# Shaping a minibinder against a bacterial antidote protein

The starting design is an 83-residue, three-helix minibinder that lays its second and third helices across its target, a bacterial plasmid maintenance system antidote protein.

Target: MNQGVIPKCRLIAKNKPDLVKKLLQFFGVASPEDWQNYYAGMEVAFRRTREEQSDVGAISTWLRLGEIRAEQLDCPKYSKPKFEKAVRQIRTLTVLLPEEFKPQMQKLCWEAGVVLVLIPSIKKAHVSGVARWLNPHKALIQLSLYGKTNDRFWFDFFHEAAHIFLHDKENIFLDEWNSGDSLKSEQERQADQWSREFLIPPEYEGELVKLKSETDVIDFAERIGIHPGIVVGRLQHDHLIDRSWINNLKLSLDFQSIE

Starting design: SKSLKELMAELREVHRQFMDTAEKIINAEEPDDDDYKMLGFLFYLIAKLLMQILEKIGDNDEVSQEIINMLDQFQNAMLRMVQ

Helix 2 covers an aromatic patch that includes target Phe26, Phe27, Trp35 and Tyr39. Helix 3 runs from target Lys16 and Leu19 to Leu65 and Ile68, while acidic binder residues pair with lysines around the edge. All structures and changes in binding described here are computed predictions, and none has been checked by experiment.

## Trial 1

What do F41Y in helix 2 and Q75Y in helix 3 do? Together they outperform the start in silico, giving a new working design. Binder Gln75 only grazed the target, whereas Tyr75 rests on target Gln25 and Ile68 and hydrogen-bonds to Glu71 and Gln72. Binder Tyr41 adds no contact, so position 75 is the likelier contributor, though neither replacement is tested alone.

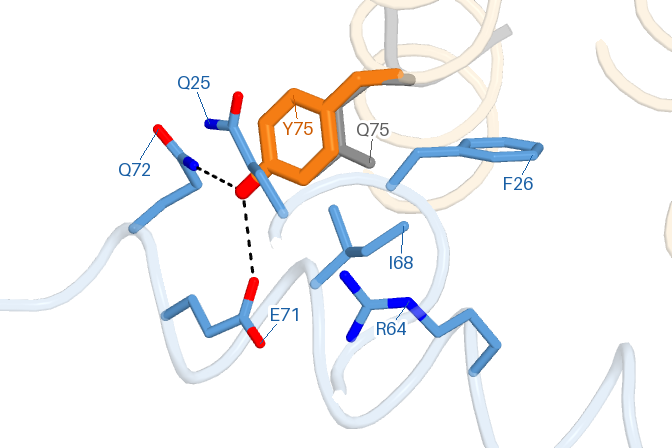
Q75Y near target Gln25, Ile68, Glu71 and Gln72, with the old side chain gray, the new orange and target residues blue. In every panel, a dashed line is a polar contact in that particular model; only those that persist from model to model count as bonds in the text.

## Trial 2

How does the working design respond to Y41F, L45E, F74Y and Y75K? The variant underperforms badly in silico. Binder Lys75 loses the tyrosine's packing and hydrogen bonds, a plausible cause. Binder Phe41 and Tyr74 still meet target Phe46 and Phe26 respectively, and position 45 has no lasting contact either way.

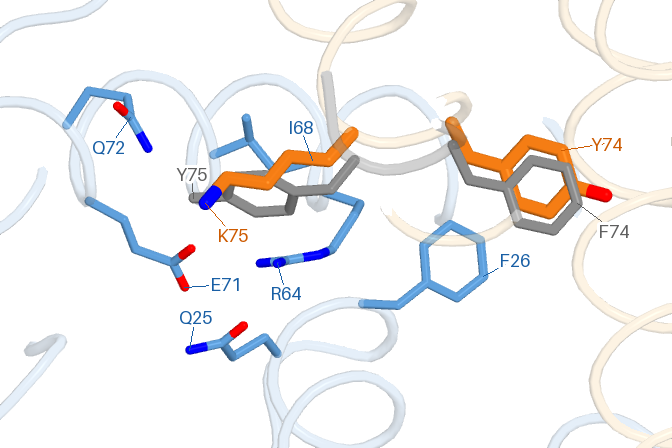
Y75K and F74Y beside target Phe26, Ile68 and Gln72.

## Trial 3

What about E30V in a loop, M38T and K48Y in helix 2, and I67W in helix 3? This set greatly underperforms in silico and cannot be placed reliably on the target. Valine cannot keep binder Glu30's salt bridge to target Lys123, and tryptophan might crowd target Leu19, but these explanations are conjecture.

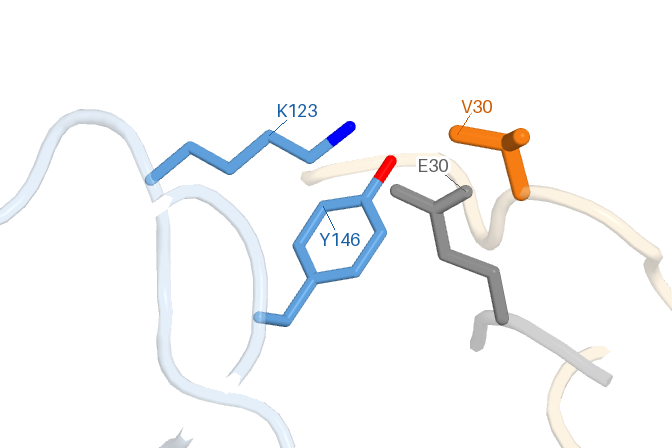
E30V laid onto the earlier design's pose, near target Lys123 and Tyr146.

## Trial 4

What follows from E55A in helix 2 with S64A and F74M in helix 3? The variant outperforms in silico, and all three are kept. Binder Ala55 gives up a salt bridge to target Lys8, while Ala64 stays on target Lys16 and Met74 on target Phe26. Binder Met78 shifts from target Arg64 to Phe26. Flexible methionines may fit that ring better, but the contacts offer no clear explanation.

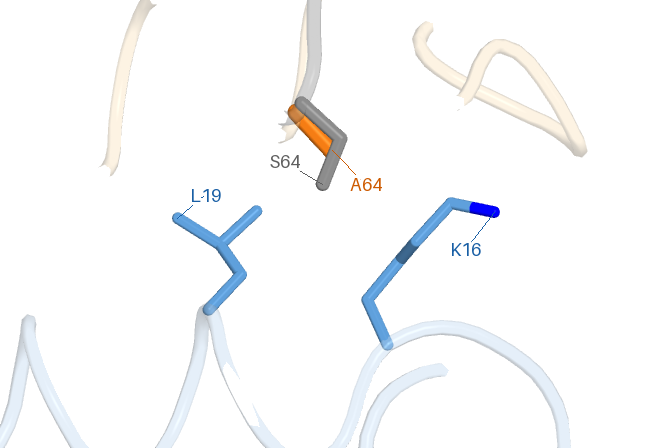
S64A beside target Lys16 and Leu19.

## Trial 5

How do K37R, L71V and D72Y fare? They underperform the working design in silico. Binder Arg37 preserves the lysine's contacts, which points suspicion at helix 3. There the shorter Val71 no longer reaches target Lys22 or Leu23, and the uncharged Tyr72 forfeits the salt bridge to target Lys22.

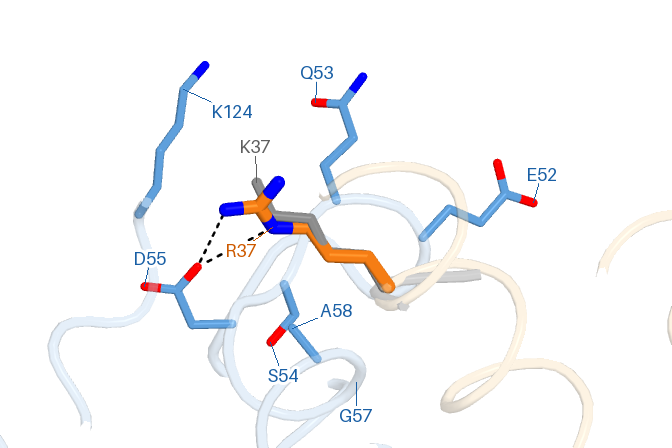
K37R among target Gln53, Ser54, Asp55 and Ala58.

## Trial 6

What happens with D33G, D59N, D72E and L79M? The variant is about level in silico and is not adopted. Binder Gly33 loses hydrogen bonds to the backbone of target Lys123 and Lys124, perhaps offset by a new salt bridge from binder Asp34 to Lys124. Binder Glu72 retains the charge pairing with target Lys22, and the other two replacements leave their contacts unchanged.

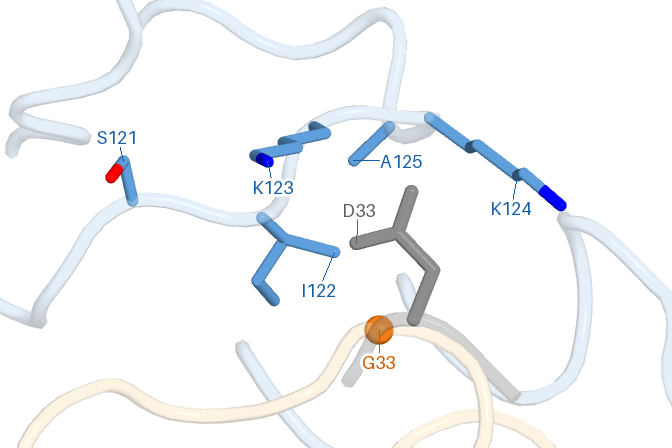
D33G beside target Ile122, Lys123 and Lys124.

## Trial 7

Where do K37E, M51F, M74L and Y75Q lead? In silico, they underperform by a wide margin. Restoring binder Gln75 removes the ring's packing and its hydrogen bonds to target Glu71 and Gln72, echoing trial 2. Blame may be shared, since binder Phe51 trades target Gln36 for Pro7 and Cys9, and the salt bridges to target Asp55 and Lys123 disappear.

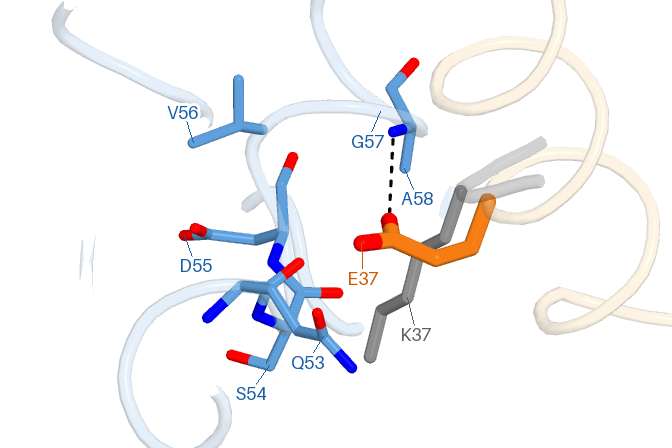
K37E near target Ser54, Asp55, Gly57 and Ala58.

## Trial 8

What comes of L39Q and F43M in helix 2 with Y75W and V82W in helix 3? The combination underperforms in silico. Binder Trp75 still lies on target Gln25 and Ile68 but lacks the tyrosine's hydrogen bonds, suggesting that a ring alone may not suffice. Binder Met43 also loses target Phe27, and the bulky Trp82 exchanges target Arg69 for Ile119.

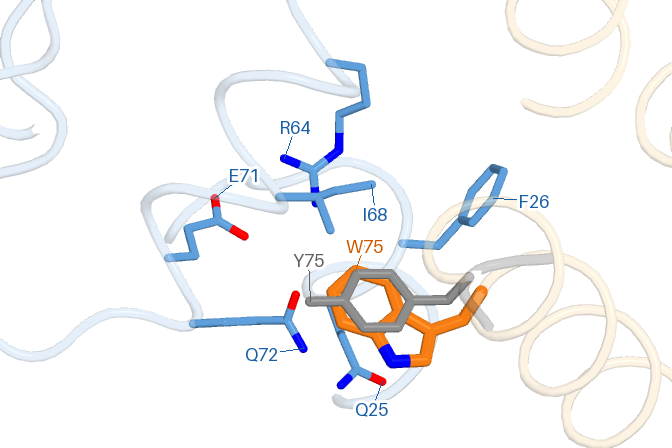
Y75W near target Gln25, Ile68, Glu71 and Gln72.

## Trial 9

And if the replacements are D34N, Y41F, K48F and L79N? The result underperforms severely in silico. All four positions keep their partners, with binder Phe48 on target Tyr39 and binder Asn79 on target Ile68 and Gln72. The contacts do not explain this drop.

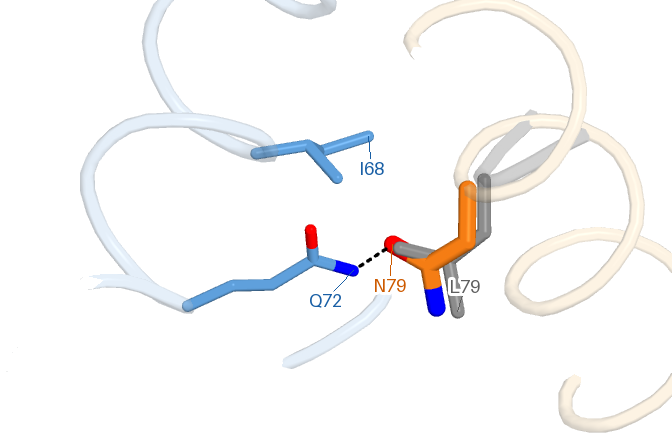
L79N beside target Ile68 and Gln72.

## Trial 10

What is the effect of K37E in helix 2 and L79K in helix 3? The pair roughly matches the working design in silico and is not kept. Binder Glu37 swaps the salt bridge to target Asp55 for hydrogen bonds to the backbone of Gly57 and Ala58, possibly an even trade. Binder Lys79 still lies against target Ile68 and Gln72, as its long hydrocarbon stem allows.

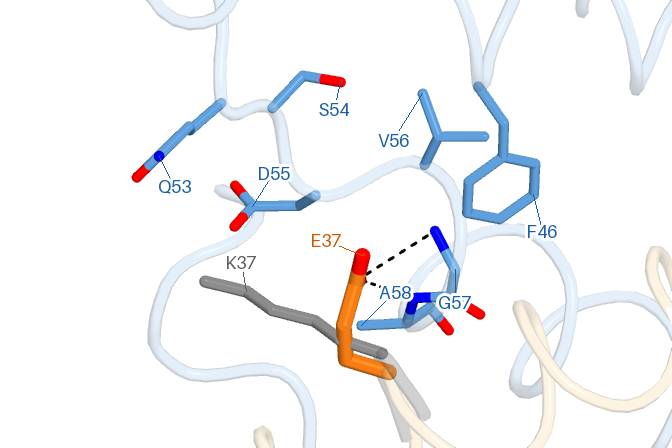
K37E alongside target Asp55, Gly57 and Ala58.

## Trial 11

How does Y36P, early in helix 2, combine with V82M, late in helix 3? This variant underperforms in silico. Binder Pro36 loses the tyrosine's reach to target Leu65, and nearby binder Asp33 loses its hydrogen bond to target Lys124. Proline may also strain the helix, and these costs apparently outweigh a new backbone hydrogen bond from binder Met82 to target Arg69.

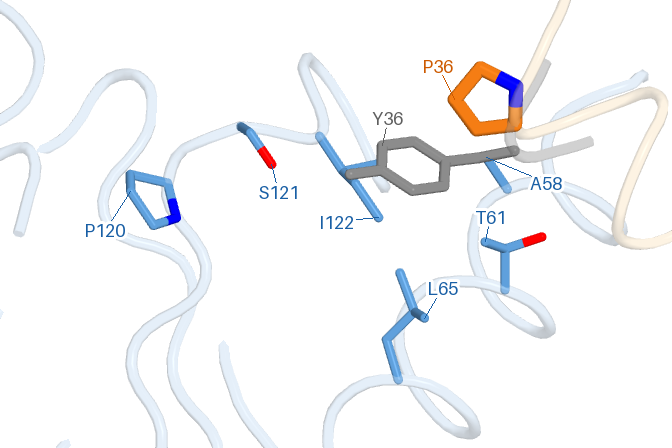
Y36P near target Ala58, Thr61 and Leu65.

## Trial 12

What do two added acids, L50D and A64E, bring? Performance in silico is about the same, so the working design stands. Binder Asp50 puts a charge against hydrophobic target Leu23 and Trp35, normally a cost, while binder Glu64 gains a salt bridge to target Lys16. The effects may cancel.

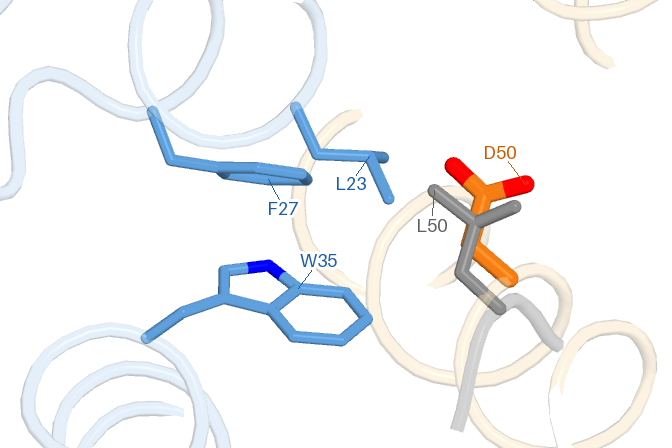
L50D among target Leu23, Phe27 and Trp35.

## Trial 13

How do K37G, Y41F and M81I compare? They roughly tie with the working design in silico and are left behind. Binder Gly37 sheds the salt bridge to target Asp55, while binder Asp34 gains one to target Lys124. The other replacements keep their contacts with target Phe46 and Leu65. Neither binder Lys37 nor the Tyr41 hydroxyl seems essential.

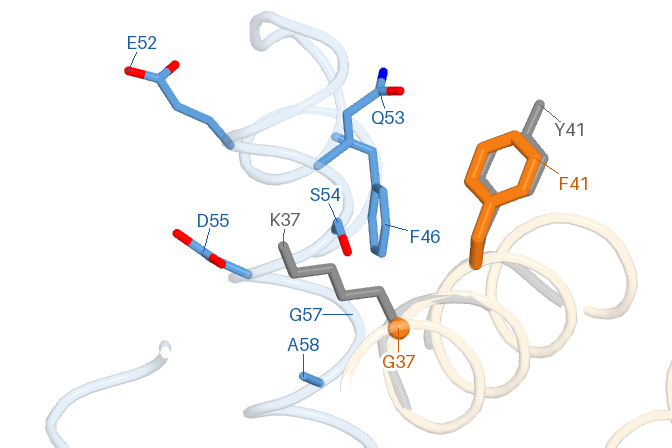
K37G and Y41F near target Phe46, Ser54 and Asp55.

## Trial 14

What results from D34Y, L39R, I67Y and Q83F? The variant heavily underperforms in silico, with no dependable bound arrangement. Binder Leu39 had rested on target Thr61, and binder Ile67 on target Leu19. As in trial 3, a large aromatic at position 67 accompanies the failure, suggesting limited room without proving it.

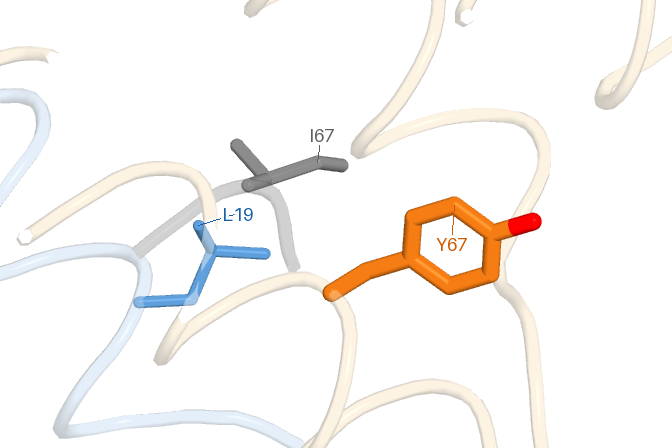
I67Y laid onto the earlier design's pose, beside target Leu19.

## Trial 15

What about the loop replacement E30L with A47I and L50D in helix 2? Together they underperform in silico. Binder Ile47 reaches more of the aromatic patch, but binder Leu30 loses the salt bridge to target Lys123. Binder Asp50 again faces hydrophobic residues, now without Glu64 as possible compensation.

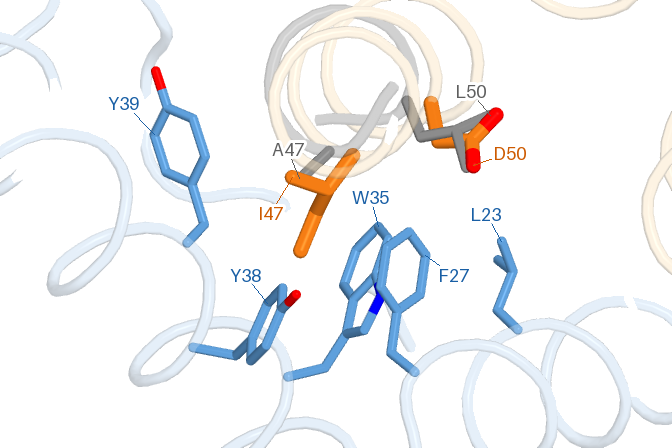
A47I and L50D against target Leu23, Phe27, Trp35, Tyr38 and Tyr39.

## Trial 16

How does helix 3 take D61P, D72L and L79Y? In silico, the design underperforms. Removing the two aspartates erases salt bridges to target Lys16 and Lys22, a likely cost, and proline may disturb the helix. Binder Leu72 finds target Leu19 and Leu23 instead, apparently too little in return, while binder Tyr79 keeps the old partners.

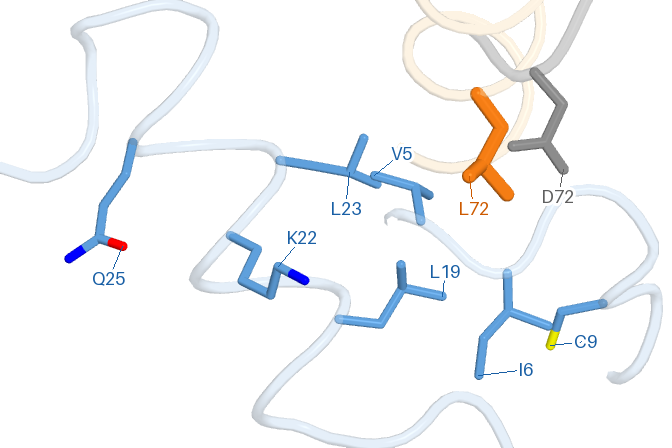
D72L near target Leu19, Lys22 and Leu23.

## Trial 17

What happens when K37E and L79K join F43R and I57L in helix 2? The variant outperforms in silico, and all four are kept. Binder Arg43 still lies on target Phe26 and Arg64, despite the latter's like charge, and replaces packing on target Phe27 with hydrogen bonds to its backbone and to Ser60. Binder Leu57 settles against target Lys16, where isoleucine only brushed Leu19. Since K37E and L79K were neutral together in trial 10, the gain probably involves F43R, I57L or both.

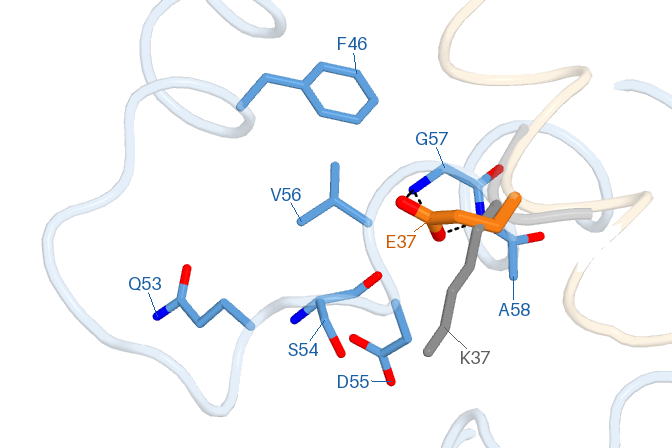
K37E beside target Asp55, Gly57 and Ala58.

## The resulting design

The design from trial 17 is the best overall and far outperforms the start in silico. It carries K37E, F41Y, F43R, E55A, I57L, S64A, F74M, Q75Y and L79K, and its interface is predicted with confidence.

Final design: SKSLKELMAELREVHRQFMDTAEKIINAEEPDDDDYEMLGYLRYLIAKLLMQILAKLGDNDEVAQEIINMLDQMYNAMKRMVQ

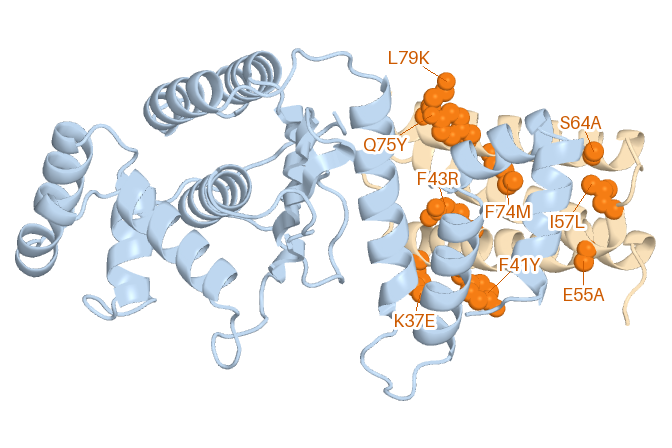
The final complex, with the target pale blue, the binder pale orange and side chains that differ from the start as orange spheres.

## What this target wants

The predictions favor a hydrophobic center, with binder Tyr44, Ile46, Ala47, Met51, Leu71 and Met74 covering the target's aromatic patch, and binder Tyr36, Met78 and Val82 around target Leu65. Tyrosine appears preferred at binder position 75, where it both packs and hydrogen-bonds. Position 43 accommodates arginine, which also does both, while position 37 accepts lysine, glutamate or glycine in suitable company.

Around the edge, the predictions favor acids at binder positions 30, 61 and 72, facing target Lys123, Lys16 and Lys22 respectively. They argue against removing those charges, replacing binder Tyr75, shortening Leu71, or placing proline at position 36 or a large aromatic at 67. Every trial combines replacements, so each of these preferences remains an inference.